# Designing a minibinder against ribosomal protein S12

The target is 40S ribosomal protein S12 of amniotes, a component of the small ribosomal subunit. The site combines a largely nonpolar helical face with neighbouring strands and a polar loop.

Target sequence: MGEMASRSVHDVNTALQEVLKTALIHDGLAHGIREAAKALDKRQAHLCVLASNCNEPVYVKLVEALCAEHQINLIKVNDNKKLGEWVGLCKTDREGKPCKVVGCSCVVVV

Starting binder, with three helices and 69 residues: SEAAELEFIRPMVVAFIAARAAQEGPELYTAAVIDREVDRNMRKYGRLPEDHPALAERMKRELREMIQQ

Predicted structure:
């Protein structure tokens, strides 16, 4: 069995969280498929992160094509809820307490 | 600052190469492939490996630990 894939995914997640945290602090994230595609098209992107469990395959293929066209590094993750957590997308109730993490299908570091 | 930019580049390069290795097959990522990919991706972000040898070596070490364990 190929155990290295599991370990690489965990280590990848730590590095991604570091990138996304830093980019968020500097307002350097375009999140959501439409905002990500705009950033990619404008050639302002350094890195694209795409959730593989996205249920919008037309937009996934568009993002993949834009990254290939502009030679933007693309990382796929397998969980859009984890991606949403890392970029701080969280729905809160009226008391301001977090009640649900909003999933994020695509984030671009600009 | 330049130090802050380099600390931003490091995890971007590491995350990308490690993710691609996991997707393509970690056994394909020999030390020579890792070294080449680190150098290529540093240049992509506008940094020469020969100008930043400690950063290049750190990323290569981190990737060997992540991929070749």
């Amino acid at each position: 069995m190929g155990e290295m894939a599991s370990r690489s995914v965990h280590d990848v997640n730590t590095a991604l969280q570091e990138v996304l945290k830093t980019a968020l602090i500097h307002d350097g994230l375009a999140h959501g498929i439409r905002e990500a595609a705009k950033a990619l098209d404008k050639r302002q992107a350094h890195l694209c992160v795409l959730a593989s469990n996205c249920n919008e395959p037309v937009y996934v293929k568009l993002v993949e094509a834009l990254c290939a066209e502009h030679q933007i590094n693309l990382i796929k993750v397998n969980d859009n809820k984890k991606l949403g957590e890392w970029v701080g997308l969280c729905k809160t109730d009226r008391e301001g307490k977090p009640c649900k993490v909003v999933g994020c299908s695509c984030v671009v570091v600009v | 600052s330049e130090a802050a930019e380099l600390e931003f580049i490091r995890p971007m390069v590491v995350a990308f190469i490690a993710a691609r290795a996991a997707q393509e097959g970690p056994e394909l990522y020999t030390a020579a492939v890792i070294d080449r990919e680190v150098d290529r991706n540093m240049r992509k972000y506008g940094r020469l490996p020969e100008d930043h040898p400690a950063l290049a070596e750190r990323m290569k070490r981190e990737l060997r630990e992540m991929i070749q364990q």

All structures and binding effects here are computed, not measured, and may be mistaken. Each trial edits the incumbent, the best design so far, and is compared with it. Numbered residues belong to the binder unless marked as the target's.

## Helix 1 and the chain ends

What happens with p.Glu5Arg and p.Gln69Asn, when Glu5 has no lasting contact and Gln69 grazes target Arg7? The pair is predicted to be neutral, so the starting design remains the incumbent. Neither new residue holds a contact, suggesting that little was at stake.

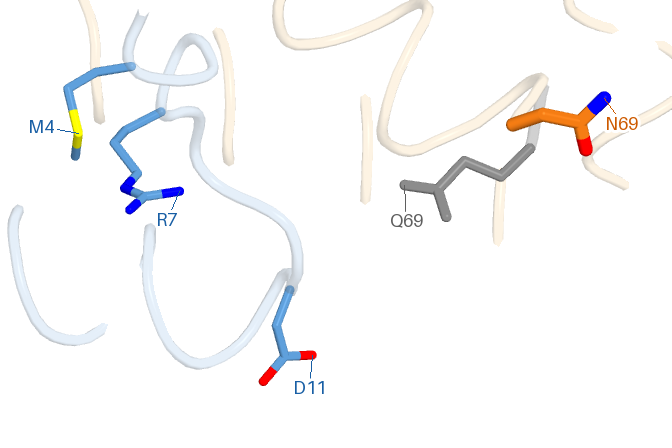
The p.Gln69Asn edit near target Met4, Arg7 and Asp11, with the old side chain gray, the new orange and target residues blue. The close-ups each come from a single predicted structure, whose polar contacts are dashed; the text goes by what most predictions agree on, which may be fewer bonds.

How about p.Ala15Lys with p.Gln68Asn? Ala15 rests against target Ala15 and Leu16, while Gln68 has no steady partner. The result is predicted to be severely damaging. No reliable binding arrangement emerges, plausibly because a long, charged lysine cannot fit that nonpolar spot.

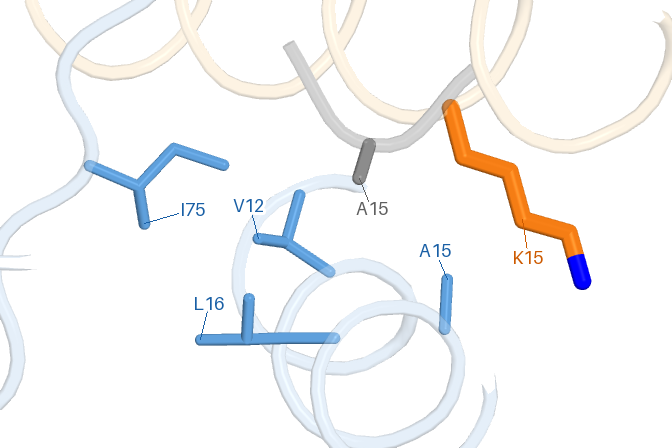
The p.Ala15Lys edit beside target Val12, Ala15, Leu16 and Ile75.

What follows from p.Glu7Pro, p.Met12Tyr and p.Ala22Ile? Glu7 lies near the like-charged target Glu18, Met12 contacts target Val19, His46 and Leu47, and Ala22 brushes target Ser8. The set is predicted to be tolerated but is not adopted. Tyr12 trades target His46 for Val109, Ile22 meets target Ser8 and Val9, and Pro7 grazes target His26. Ala4 and Leu6 gain contacts while Phe8 loses its own, so the changes may cancel.

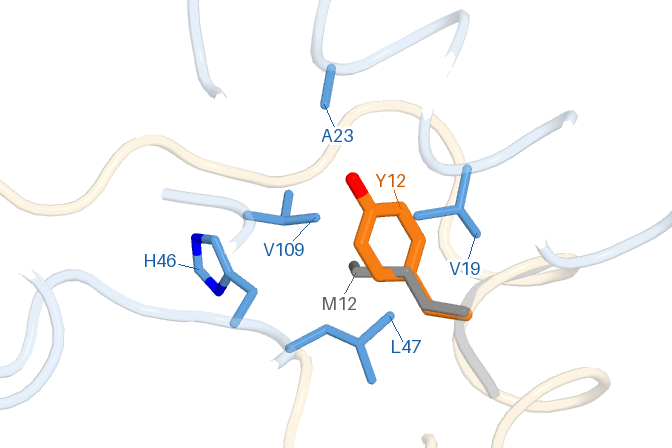
The p.Met12Tyr edit among target Val19, His46, Leu47 and Val109.

Val14, Ile67 and Gln69 only skim target Ala15, Ser8 and Arg7, respectively, so what do p.Val14Glu, p.Ile67Phe and p.Gln69Arg do? They are expected to reduce affinity sharply. Glu14 has no steady partner, Phe67 leans on target Ser8, and Arg69 still skims target Arg7. These contacts do not explain the drop.

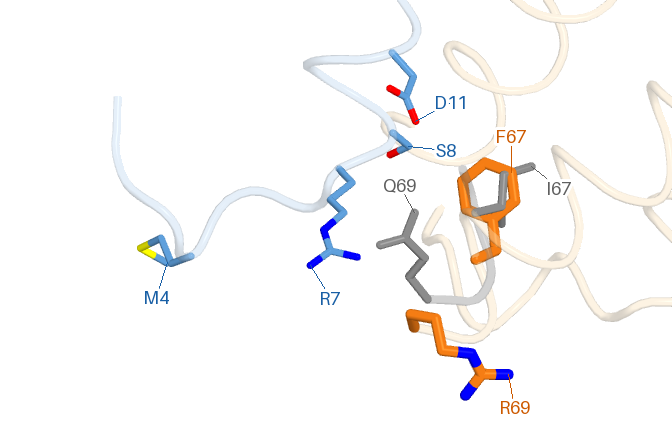
The p.Gln69Arg and p.Ile67Phe edits near target Arg7 and Ser8.

Next come p.Arg10Leu, p.Ala15Ile and p.Gln69Glu: how do they fare? They replace a salt bridge to target Glu18, the alanine against target Ala15 and Leu16, and the light touch on target Arg7. The prediction is deleterious. Leu10 and Glu69 lose their partners. Ile15 additionally reaches target Val19 and Ile75, but Pro11 and Met12 lose contacts, as though its bulk displaces the helix.

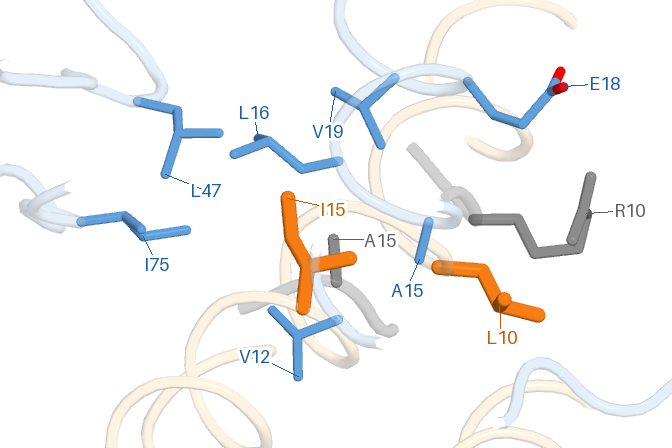
The p.Ala15Ile and p.Arg10Leu edits facing target Ala15, Leu16, Glu18 and Val19.

Phe16 covers target Asn73, Leu74 and Ile75, whereas Val14 and Ile67 make glancing contacts. What of p.Val14Leu, p.Phe16Gly and p.Ile67Trp? A steep reduction in affinity is expected. The model finds no dependable placement, perhaps because glycine both removes the ring and weakens the helix.

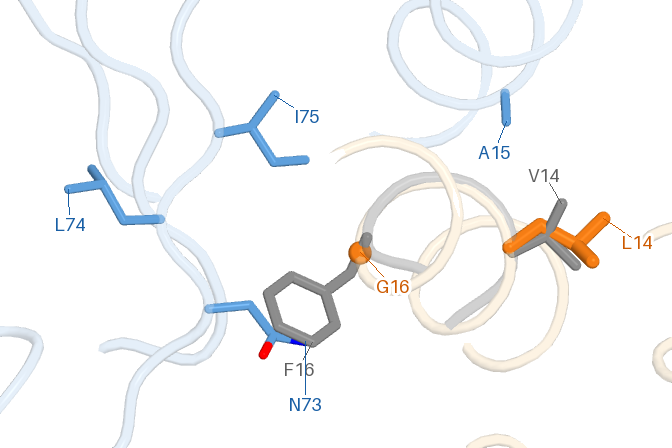
The p.Phe16Gly and p.Val14Leu edits by target Ala15, Asn73, Leu74 and Ile75.

## Around target Ser8 and Asn73

Where do p.Ala22Val, p.Ala31Asp and p.Asn41Gln lead? Ala22 brushes target Ser8, Ala31 has no steady contact, and Asn41 hydrogen-bonds to target Asn73. The combination is predicted to be advantageous and becomes the incumbent. Val22 settles against target Ser8, Gln41 keeps the hydrogen bond, and Asp31 remains unengaged. Met66 gains target Val12, although Lys44 loses its bond to target Asn73. Closer packing may help, but no edit is isolated.

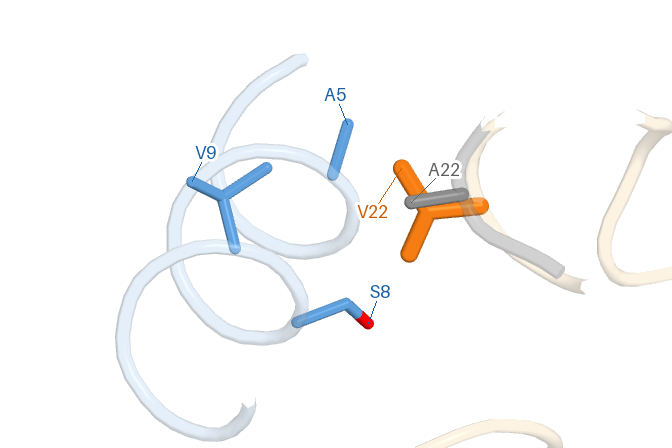
The p.Ala22Val edit beside target Ala5, Ser8 and Val9.

Now take p.Arg10Tyr, p.Phe16Thr and p.Gln68Met, which alter the salt bridge, the ring on target Ile75 and an unengaged position: what results? They are predicted to be strongly deleterious. Tyr10 and Met68 find no steady partners, and Thr16 retains only target Asn73. A new hydrogen bond from Arg20 to target Asn73 apparently cannot replace the lost nonpolar coverage.

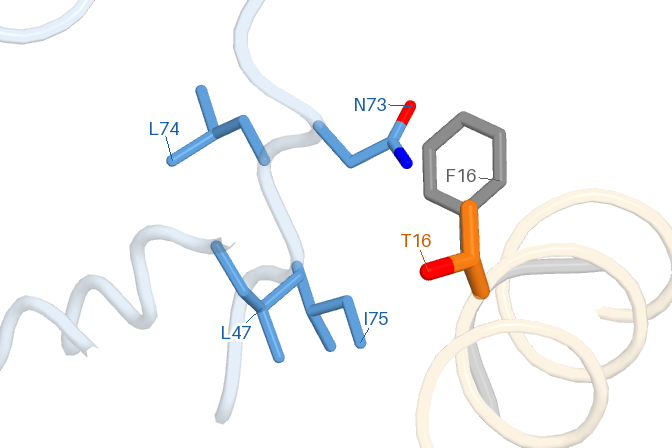
The p.Phe16Thr edit opposite target Asn73, Leu74 and Ile75.

## The face around target Val19 and Thr22

Phe8 lies on target Thr22, Ala23 and Val109, and Gln69 grazes target Met4 and Arg7. What do p.Phe8Leu and p.Gln69Asn bring? They are expected to enhance affinity, and both pass into the new incumbent. Leu8 exchanges target Val109 for Val19, Ala4 reaches target His26, and Glu7 moves from near target Glu18 onto Thr22. Asn69 changes little and appeared in an earlier neutral pair, so leucine probably helps, perhaps by reseating the helix.

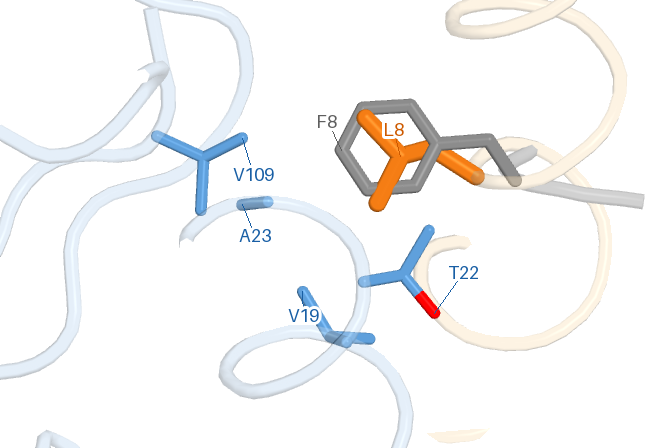
The p.Phe8Leu edit among target Val19, Thr22, Ala23 and Val109.

With Ala4 on target His26 and Gln68 skimming target Met4, what comes of p.Ala4Val and p.Gln68His? The predicted effect is neutral, and the incumbent stays. Val4 meets target His46 instead, His68 disengages, and Met12 gains target Val109. This edge seems accommodating.

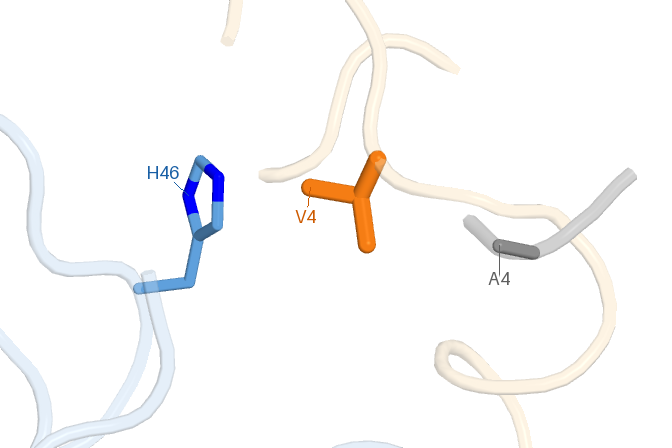
The p.Ala4Val edit near target His46, with the old binder overlaid on the new pose.

How does the binder respond to p.Leu8Ile, p.Phe16Leu and p.Ala18Lys? Leu8 contacts target Val19, Thr22 and Ala23, Phe16 covers target Asn73 and Ile75, and Ala18 grazes target Val12. The trio is predicted to be highly damaging. No trustworthy complex emerges, so altered side-chain shapes and the added charge are all suspects.

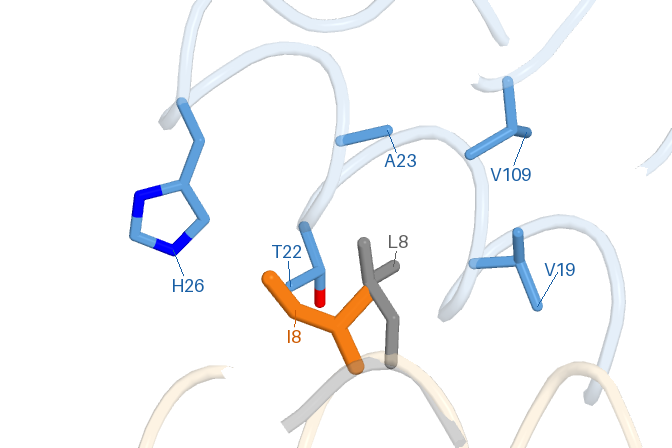
The p.Leu8Ile edit near target Val19, Thr22 and Ala23, with the variant overlaid on the earlier pose.

Pro11 sits against target Glu18 and Val19, and Gln41 bonds to target Asn73. What about p.Pro11Val with p.Gln41Lys? Affinity is expected to fall. Lys41 keeps the bond and Val11 adds target Thr22, but Leu8 and Met12 shift from target Val19 to Val109, while Glu7 again nears target Glu18. The branched valine may nudge the helix aside.

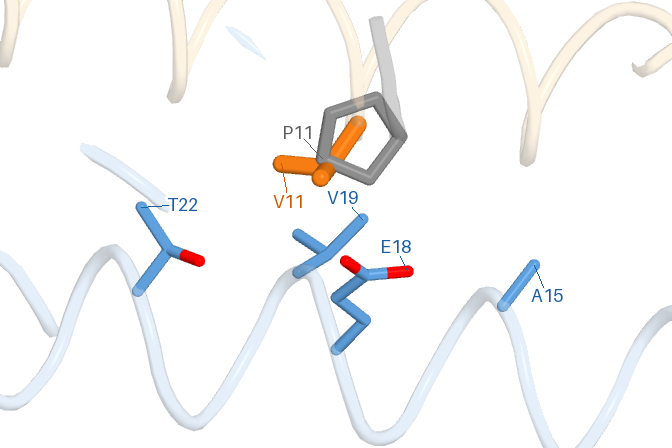
The p.Pro11Val edit by target Glu18, Val19 and Thr22.

What if p.Leu8Asn, p.Arg10Asn and p.Pro11His replace the two residues on target Val19 and the salt bridge between them? This is predicted to be damaging. Asn8 merely brushes target Val19 and Thr22, Asn10 disengages, and His11 keeps only target Glu18. Neighbouring contacts disappear too, suggesting that these polar groups cover the nonpolar face poorly.

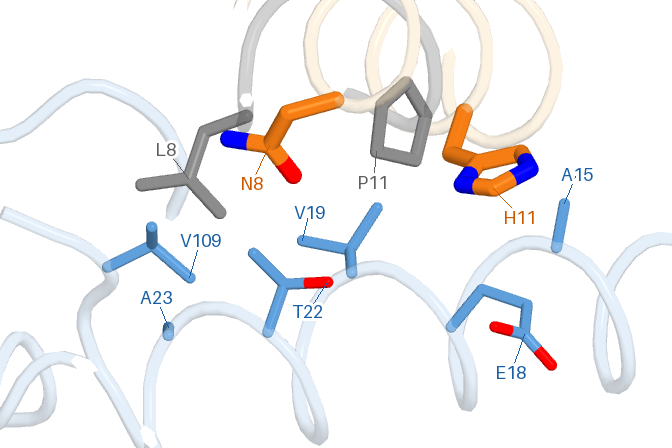
The p.Leu8Asn and p.Pro11His edits facing target Glu18, Val19 and Thr22.

## Along the length of helix 1

How do p.Arg10Val, p.Phe16Tyr and p.Val22Ile play out, replacing the partners of target Glu18, Ile75 and Ser8? Together they are predicted to be deleterious. Val10 loses the salt bridge, while Tyr16 and Ile22 keep their predecessors' contacts. The added hydroxyl might be awkward to bury, but the contacts leave the cause unsettled.

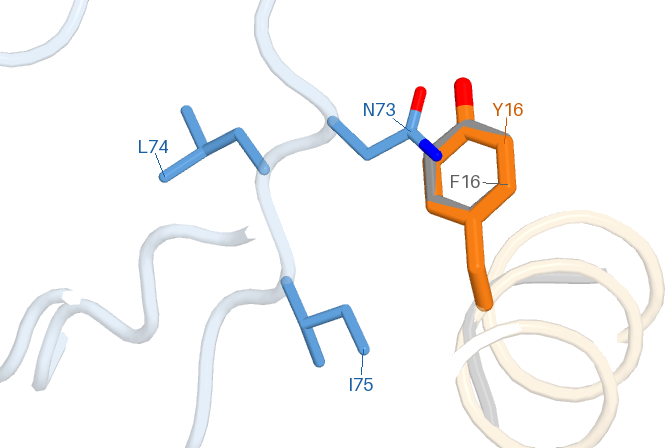
The p.Phe16Tyr edit against target Asn73, Leu74 and Ile75.

Glu7 rests on target Thr22 and Gln68 skims target Met4, so what is the effect of p.Glu7Ala and p.Gln68Val? Both together are predicted to be tolerated, without displacing the incumbent. Ala7 only grazes target Thr22, Val68 disengages, and Met12 gains target Val109. The original contacts probably contribute little.

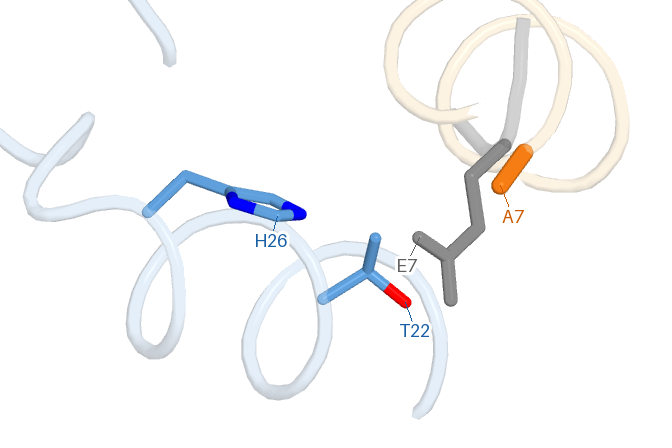
The p.Glu7Ala edit near target Thr22 and His26.

And p.Arg10Ala with p.Pro11Ser, changing both residues that meet target Glu18? The pair is predicted to be neutral and is set aside. The salt bridge vanishes, and Ser11 keeps only target Val19. The bridge thus looks dispensable, so earlier setbacks involving Arg10 may owe more to the accompanying edits.

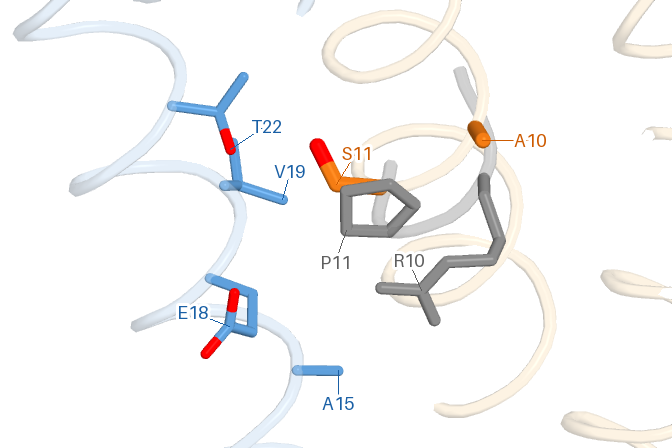
The p.Pro11Ser and p.Arg10Ala edits beside target Glu18 and Val19.

## The strands, the loop and their flanks

What do p.Met12Arg, p.Lys44Thr and p.Met66Arg yield? Met12 contacts target Val19, His46 and Leu47. Lys44 bonds to target Gln71's backbone and lies against target Asn73, while Met66 contacts target Ser8, Asp11 and Val12. A large loss of affinity is expected. Arg12 sits among target Val19, Leu47 and Val109, Thr44 merely brushes target His46, and Arg66 shifts to target Asp11 and Ala15. Charge in nonpolar surroundings and lost loop contacts could both contribute.

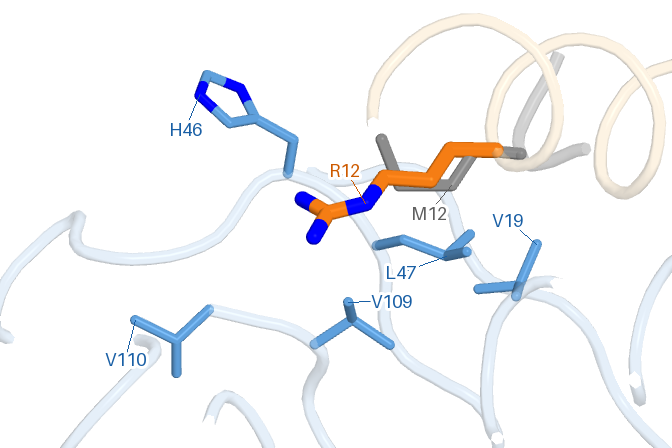
The p.Met12Arg edit among target Val19, His46, Leu47 and Val109.

Consider p.Phe16Lys, p.Ala19Met and p.Lys44Val: what happens when the ring on target Ile75, an alanine grazing target Val12 and Ile75, and the bond to target Gln71 all change? The outcome is predicted to be severely deleterious. The binder cannot be placed reliably, and lysine plausibly makes a poor partner for target Ile75.

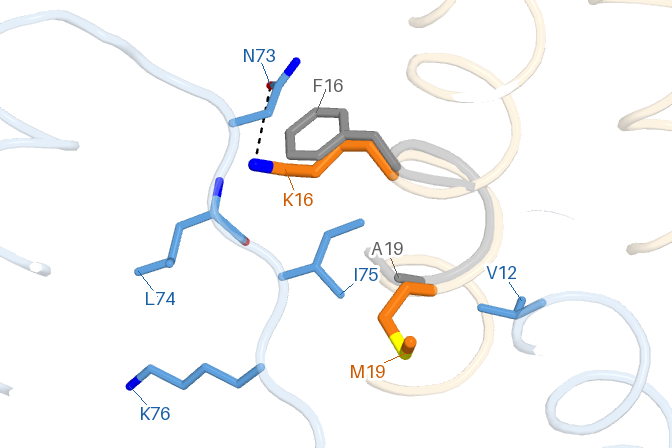
The p.Phe16Lys and p.Ala19Met edits near target Val12, Asn73 and Ile75.

What about p.Leu8Tyr, p.Ala15Leu and p.Gln41Leu, where the old residues meet target Val19, Leu16 and Asn73, respectively? They are expected to reduce affinity greatly. No convincing arrangement is found. Leu15 may crowd the interface and Leu41 cannot form the side-chain hydrogen bond, though Tyr8 may share the blame.

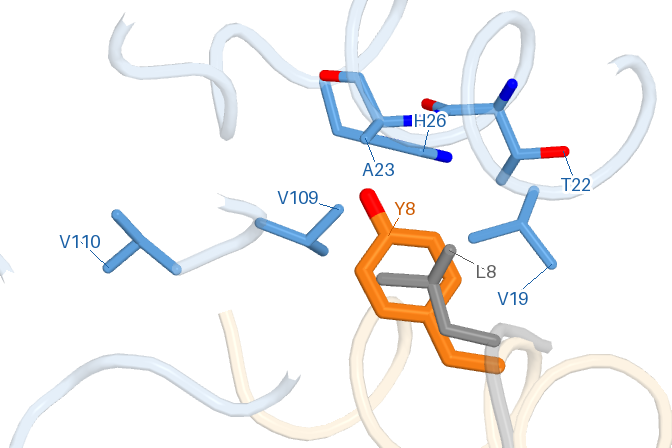
The p.Leu8Tyr edit near target Val19, Thr22, Ala23 and Val109.

## What this target wants

The best design carries p.Phe8Leu, p.Ala22Val, p.Ala31Asp, p.Asn41Gln and p.Gln69Asn. It is predicted to bind better than the start, with a confidently modelled interface.

Final sequence: SEAAELELIRPMVVAFIAARAVQEGPELYTDAVIDREVDRQMRKYGRLPEDHPALAERMKRELREMIQN

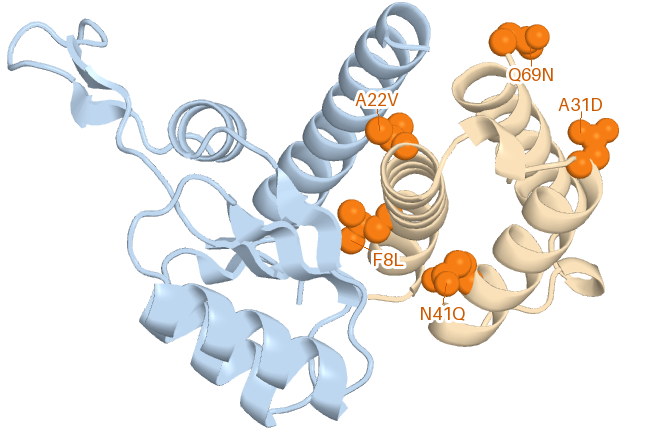
The final complex, with the target pale blue, the binder pale orange and changed side chains as orange spheres.

The predictions favor a nonpolar stripe on helix 1: leucine at 8, compact proline or serine at 11, and methionine or possibly tyrosine at 12, gathered around target Val19. They favor alanine at 15 against target Ala15 and Leu16, and phenylalanine at 16 over target Asn73 and Ile75. Every variant replacing either fares worse, though always alongside other edits.

Around that core, they favor Val22 and Met66 near target Ser8, with the hydrogen-bonding Gln41 and Lys44 at the target loop. Tyr45, which bonds to target His46 and Asn73, goes untested. Positions 4, 7 and 68 look permissive, and the Arg10 salt bridge appears optional. The predictions argue against bulk at 15, loss of the ring at 16, and positive charge at 12, 15 or 16.